# Mutating a nanobody against a plasmid stabilization protein

The target is a plasmid stabilization system protein from the Microgenomates group.

Target sequence: MSFEIKYENKNKRDEFDSVLAQFSEDVQERAIKHLSETPHSARKIGQIRKYNLPNAHRIVYTIPKVAKDAQRIVNIVGAGNHAYYLRLLKKYA

Starting nanobody, numbered sequentially along the chain: QVQLVESGGALVQPGGSLRLSCAASGFTVSDYGMRWYRQAPGKEREWVAGMFATGNLISYEDSVKGRFTISRDDARNTVYLQMNSLKPEDTAVYYCNVFEMPHYWGQGTQVTVSS

Predicted complex (target, then binder):
């Protein structure tokens, strides 16, 4: 059972890449494993879910409802530090 | 359909060089994070090198830094791993992988470094 990672647009992909590249490969691999294998294990907070990274950073994402073709995807909303996460909570939660 | 085909592996002497290729189909390599892994007999698969979609965010595992170079050719939809100063410890099957679609694997290509 696997999920593919999608981005809302190129800017969100570039933003996510820049944040994730700050962390060690072990951190990156654990994050991708969570997003691709068990994204539902993170509780829903309003419309979003979060995955904790070191240094009070988080990946924020959604899992869209099952599409007609049952494609499993995770939509990256963004990633950032605690202040960034609080701003996203105000917008999406 | 996503497909990854690794090639270029060979038997080489220590100190030699090889260039591995990862031909991709079903997606555009410049839109994704691309990675190389390797697996030696009896060991877990380990990350070797990675390139994010922007192409300027590149990283290497410490033991290959300065010897291996990841690159891509967008016109050929292909990712490369240039391996120089090869050591017996580099003997493994080498795989490429897509960061955003991590469950797709090719057959890999065997690199053997032996005198």
């Amino acid at each position: 059972m696997s999920f593919e990672i999608k981005y809302e647009n190129k800017n969100k992909r570039d933003e996510f890449d820049s944040v994730l590249a700050q962390f060690s490969e072990d951190v990156q691999e654990r994050a991708i494993k969570h997003l691709s294998e068990t994204p539902h294990s993170a509780r829903k907070i309003g419309q979003i879910r979060k995955y904790n990274l070191p240094n009070a950073h988080r990946i924020v994402y959604t899992i869209p409802k099952v599409a007609k073709d049952a494609q499993r995807i995770v939509n990256i909303v963004g990633a950032g530090n605690h202040a960034y996460y609080l701003r996203l909570l105000k917008k999406y939660a | 359909q996503v497909q990854l085909v690794e090639s270029g592996g060979a038997l080489v002497q220590p100190g030699g060089s090889l260039r591995l290729s990862c031909a991709a189909s079903g997606f555009t390599v410049s839109d994704y994070g691309m990675r190389w892994y390797r697996q030696a007999p009896g060991k877990e698969r380990e990350w070797v090198a990675g390139m994010f979609a922007t192409g300027n965010l590149i990283s290497y595992e410490d033991s290959v830094k300065g010897r291996f170079t990841i690159s891509r050719d967008d016109a050929r939809n292909t990712v490369y791993l240039q391996m120089n100063s090869l050591k017996p410890e580099d003997t493994a099957v080498y795989y490429c992988n897509v960061f955003e679609m991590p469950h797709y694997w090719g057959q890999g290509t065997q690199v053997t470094v032996s005198s």

All structures and effects on binding described here were computed, and none has been tested experimentally.

## CDR3 and CDR1 on the helical face

Round 1 changed F to S at position 99, in CDR3, and the binder's predicted affinity fell sharply. F99 had rested against the target's helical residues L20 and I32, whereas the serine variant could not be placed reliably. A small polar side chain probably left that hydrophobic patch uncovered.

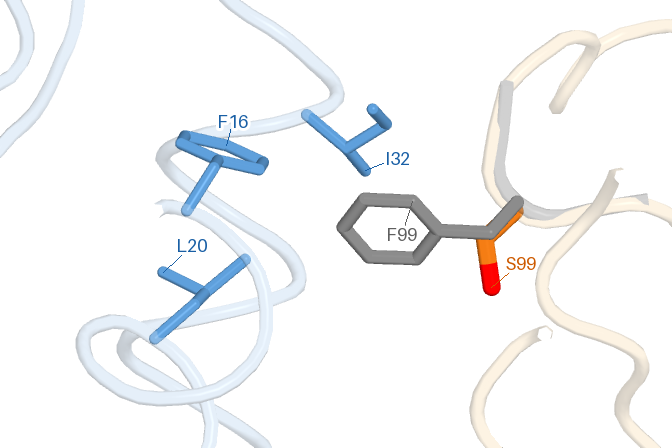
F to S at position 99, overlaid on the earlier pose near target F16, L20 and I32, with the old side chain gray, the new one orange and target residues blue. Throughout, dashed lines are the polar contacts of just the one model drawn; the text follows the consensus of the predictions, so the two can differ.

With R to L at position 35, in CDR1, modeled binding in round 2 came out far weaker than for the current lead, still the starting design. R35 had formed a salt bridge with target E25 and a hydrogen bond to Q28. Leucine's side chain can do neither, which may be why no dependable pose emerged.

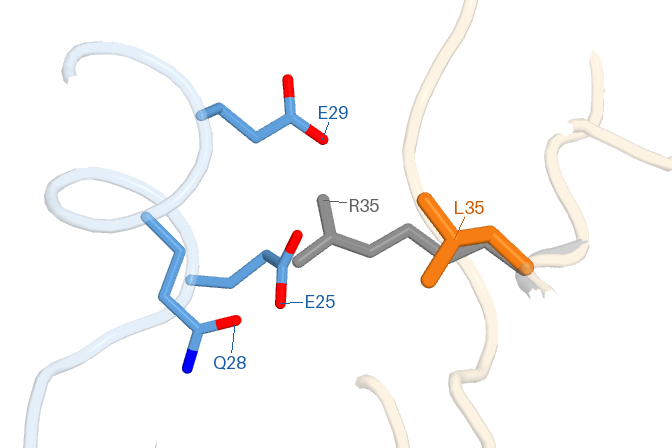
R to L at position 35, overlaid on the earlier pose beside target E25, Q28 and E29.

## CDR2 and the CDR3 proline

In round 3, the variant with T to I at position 54 was predicted to bind more avidly than the current lead, and it took over that role. Both side chains lay against target D14, but isoleucine offered this CDR2 contact more nonpolar surface. Elsewhere, the binder's R35 gained a salt bridge with target E29. Either difference might have helped.

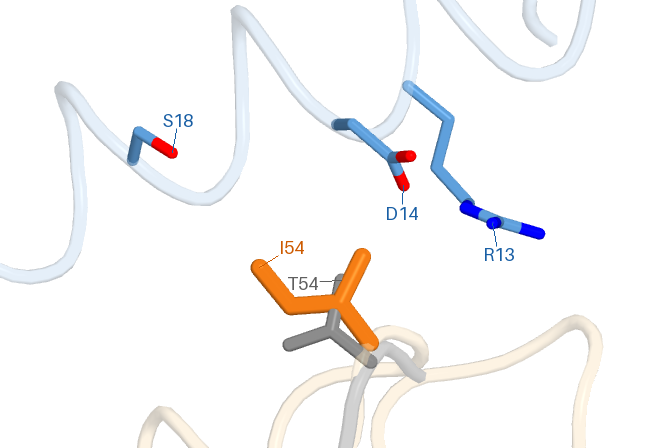
T to I at position 54, with target R13, D14 and S18.

Predicted affinity after round 4, P to T at position 102, stood below that of the current lead. The CDR3 proline had nestled against target I32 and S36, while threonine only grazed those residues and S2. A new contact between the binder's I54 and target D17 did not make up the difference. Proline's compact ring probably both fitted the surface and steadied the loop.

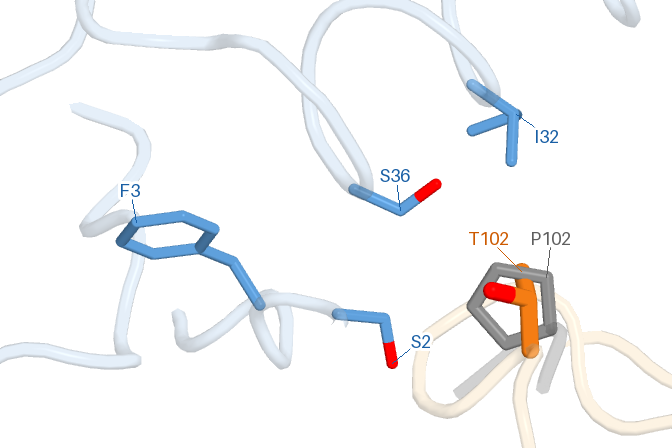
P to T at position 102, with target S2, F3, I32 and S36.

Round 5's variant, F to Y at position 52 in CDR2, lost much of its computed affinity. In the current lead, F52 lay against target D17, L20, A21 and Q28. Tyrosine kept D17 and A21 and hydrogen-bonded to Q28, but lost L20. The added hydroxyl may have pushed the ring out of a snug seat, so a new hydrogen bond did not guarantee a better interface.

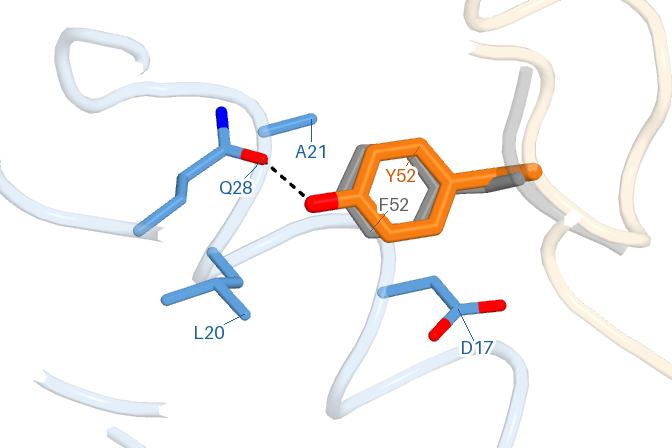
F to Y at position 52, with target D17, L20, A21 and Q28.

## The target's first strand and neighboring helix

Where round 6 changed M to N at position 101, predicted affinity dropped steeply. This CDR3 methionine had lain against E4 on the target's first strand, and the asparagine variant gave no trustworthy pose. Even a charged residue like glutamate has a nonpolar stem, which long, flexible methionine may have covered better than short, polar asparagine could.

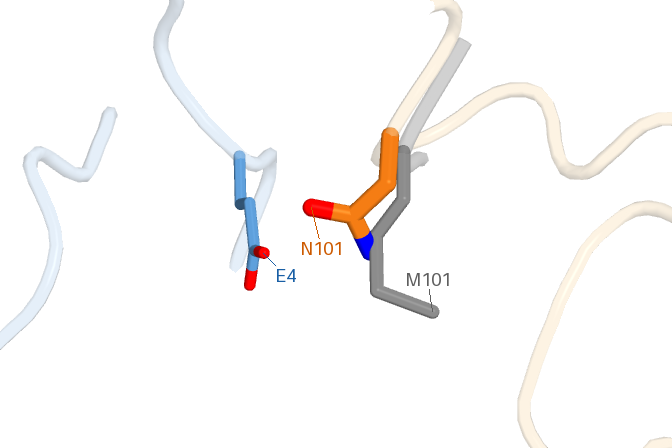
M to N at position 101, overlaid on the earlier pose next to target E4.

With E to I at position 100 in round 7, modeled binding came out much weaker than for the current lead. E100, in CDR3, had made a backbone-to-backbone hydrogen bond with target I5, leaned against I5 and Y7, and hydrogen-bonded to Y7. It also sat near the like-charged D17, yet removing its charge left the binder without a reliable pose. Its polar link to Y7 may have been worth more than any repulsion cost.

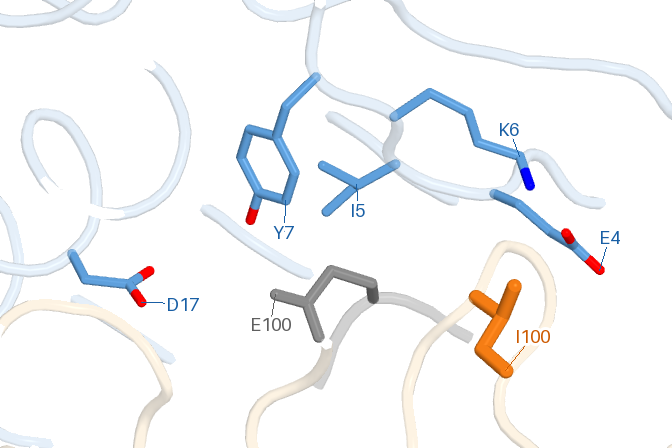
E to I at position 100, overlaid on the earlier pose with target E4, I5, K6, Y7 and D17.

The round 8 variant, F to I at position 52, was expected to bind far less avidly than the current lead. No convincing pose replaced the one in which F52 spanned target D17, L20, A21 and Q28. Together with the tyrosine result, this suggested that the site needed a flat, wholly nonpolar ring, and that hydrophobicity alone was not enough.

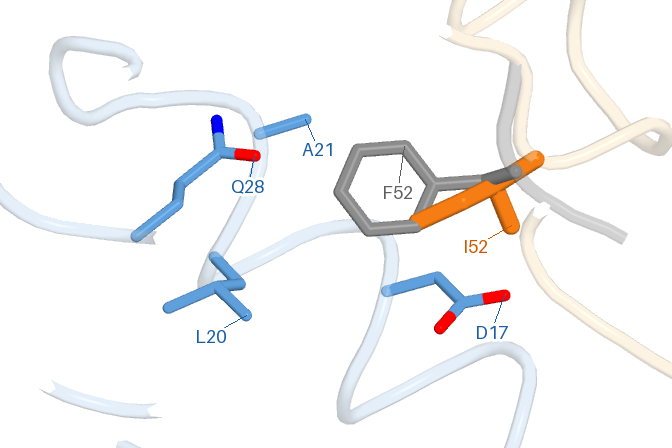
F to I at position 52, overlaid on the earlier pose with target D17, L20, A21 and Q28.

Computed affinity after A to R at position 53, in round 9, stood far below that of the current lead. The CDR2 alanine had simply rested against target R13. Arginine kept that contact, reached Y7 with both packing and a hydrogen bond, and formed a salt bridge with D17. However, it also brought its positive charge close to R13. That repulsion, or the cost of confining a long side chain, may have outweighed the additions.

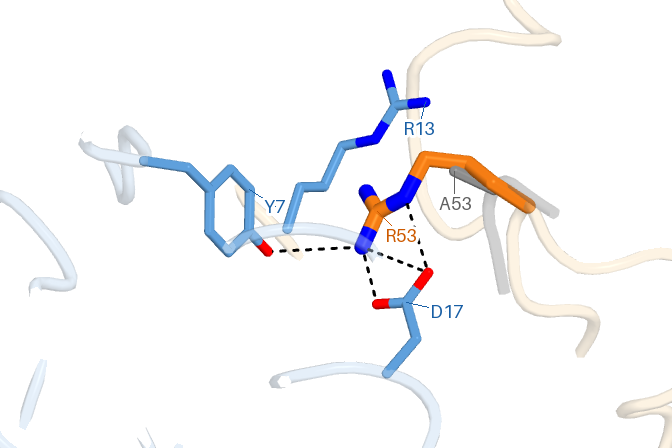
A to R at position 53, with target Y7, R13 and D17.

In round 10, the variant with E to F at position 100 lost a great deal of predicted affinity. The ring touched target I5, Y7, F16 and I32, but the hydrogen bonds to Y7 and the I5 backbone disappeared. Although the binder's F99 picked up target Q28, its L57 lost A21 and its M101 lost E4. As with isoleucine, nonpolar surface seemed a poor substitute for the polar anchoring to the strand.

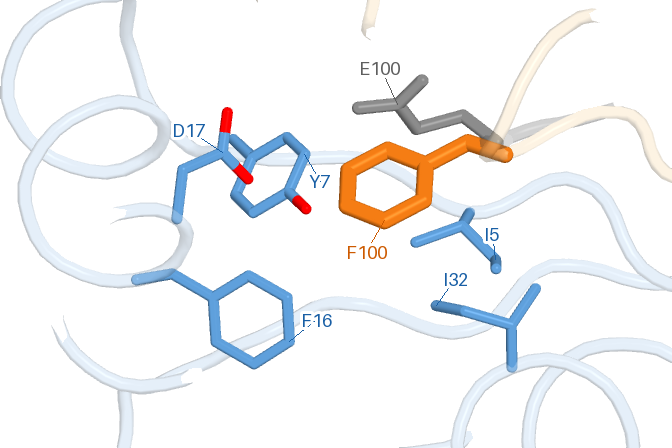
E to F at position 100, with target I5, Y7, F16, D17 and I32.

## CDR3 and CDR1 around the target's I32 helix

Where round 11 changed F to L at position 99, the binder's predicted affinity climbed, and this variant, which retained I54, became the current lead. Phenylalanine had contacted target L20 and I32, while leucine contacted F16 and I32. In CDR2, the A53 backbone gained a hydrogen bond to target D17, and I54 also settled against D17. Unlike serine, leucine kept the site hydrophobic, and its smaller size may have let the binder sit closer.

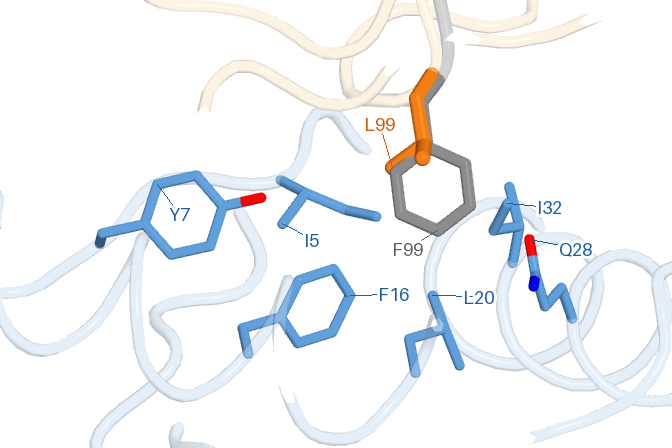
F to L at position 99, with target I5, Y7, F16, L20, Q28 and I32.

With H to G at position 103 in round 12, modeled binding came out about equal to the current lead, and the mutation was not carried forward. The CDR3 histidine had lain against S2, in a loop at the target's N terminus, which glycine only brushed. That peripheral contact apparently contributed little.

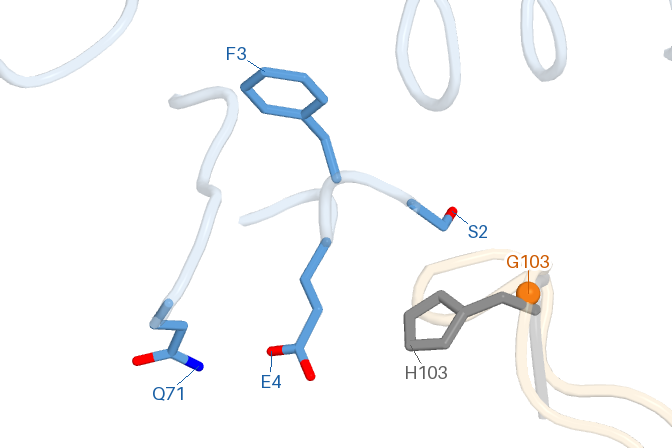
H to G at position 103, with target S2, F3, E4 and Q71.

The round 13 variant, R to S at position 35, was predicted to bind much less avidly than the current lead. In that lead, R35 hydrogen-bonded to target Q28 and formed a salt bridge with E29. The serine variant had no dependable pose, probably because serine, though polar, is short and uncharged.

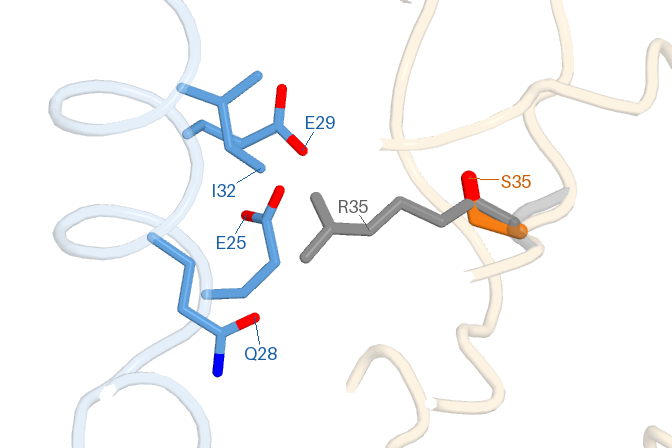
R to S at position 35, overlaid on the earlier pose with target E25, Q28, E29 and I32.

Expected affinity after round 14, R to H at position 35, stood far below that of the current lead. The pose again became uncertain without arginine's links to target Q28 and E29. Histidine can form hydrogen bonds, but it is shorter and mostly uncharged at neutral pH. Taken with leucine and serine, it pointed to a need for reach and positive charge.

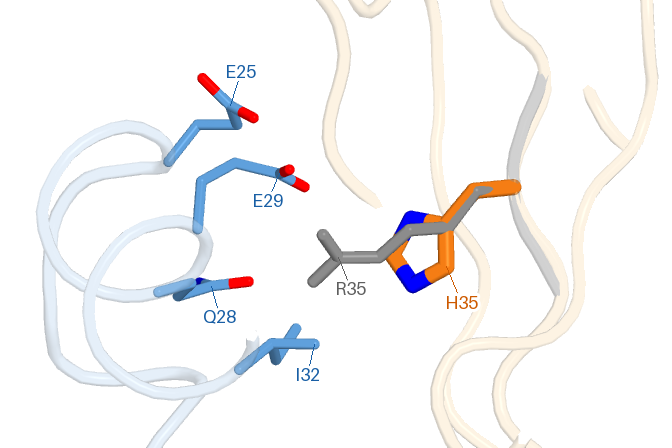
R to H at position 35, overlaid on the earlier pose with target E25, Q28, E29 and I32.

Round 15's variant, P to I at position 102, lost much of its modeled affinity. Proline had fitted against target I32 and S36, but isoleucine held no steady contact with the target. The binder's L99 also lost target F16, and M101 lost E4, suggesting that the mutation had unsettled the surrounding CDR3 loop.

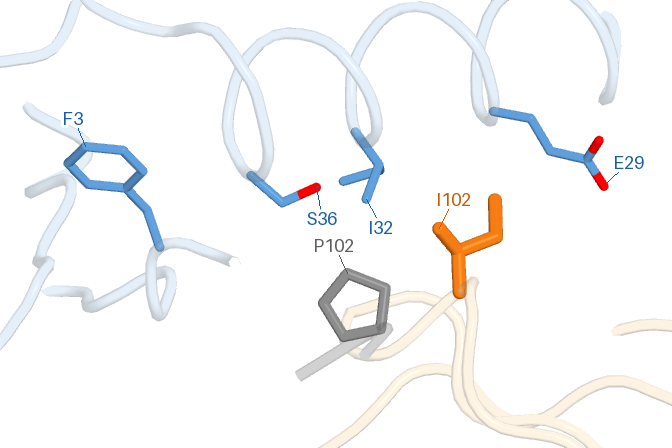
P to I at position 102, with target F3, E29, I32 and S36.

Where round 16 changed P to F at position 102, predicted affinity plunged. The ring met target I32 and K33 instead of I32 and S36, and the pose shifted. The binder's L99 lost target F16, while E100 lost both its packing and its backbone hydrogen bond with I5. As with threonine and isoleucine, the likely problem was losing proline's shape and backbone restraint, here perhaps compounded by bulk.

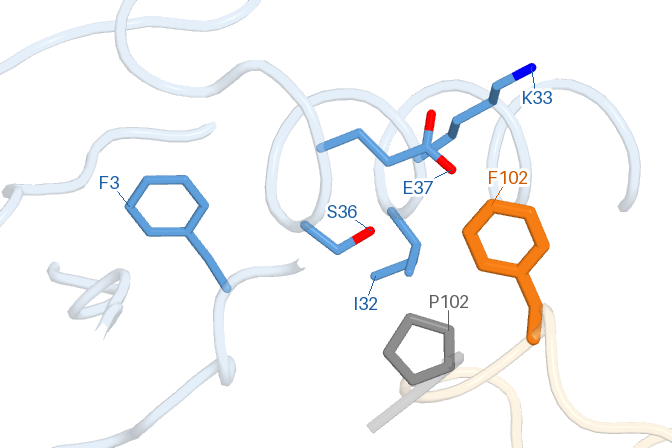
P to F at position 102, with target F3, I32, K33, S36 and E37.

## What this target wants from a binder

The best design came from round 11 and carried T to I at position 54 and F to L at position 99. It was predicted to bind far better than the starting nanobody, with a confidently modeled interface.

Final sequence: QVQLVESGGALVQPGGSLRLSCAASGFTVSDYGMRWYRQAPGKEREWVAGMFAIGNLISYEDSVKGRFTISRDDARNTVYLQMNSLKPEDTAVYYCNVLEMPHYWGQGTQVTVSS

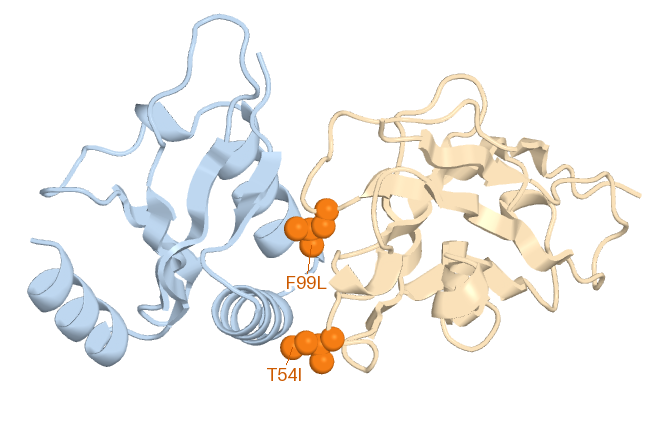
The whole final complex, with the target pale blue, the binder pale orange and the side chains that differ from the start as orange spheres.

In CDR3, the predictions favored a medium-sized hydrophobic residue, L99, against target F16 and I32. They also favored E100 hydrogen-bonding to the strand at I5 and Y7, a long nonpolar M101 over E4, and a compact, rigid P102 against I32 and S36. The H103 side chain appeared dispensable.

In CDR1, they favored the long, positive R35 reaching target Q28 and E29. In CDR2, they preferred F52's plain aromatic ring over target D17, L20, A21 and Q28, a small A53 beside R13, and a nonpolar I54 against D14 and D17. The binder's framework residues Y37 and W47 contacted target E29 and E25, respectively, and its CDR2 residue L57 touched D17 and A21, but these were never varied.

The predictions argued against small polar residues at binder positions 99 and 101, hydrophobic replacements for E100, a long positive side chain at 53, and every substitution tried for R35, F52 and P102. They favored modest nonpolar adjustments that left the polar anchors and the CDR3 proline in place.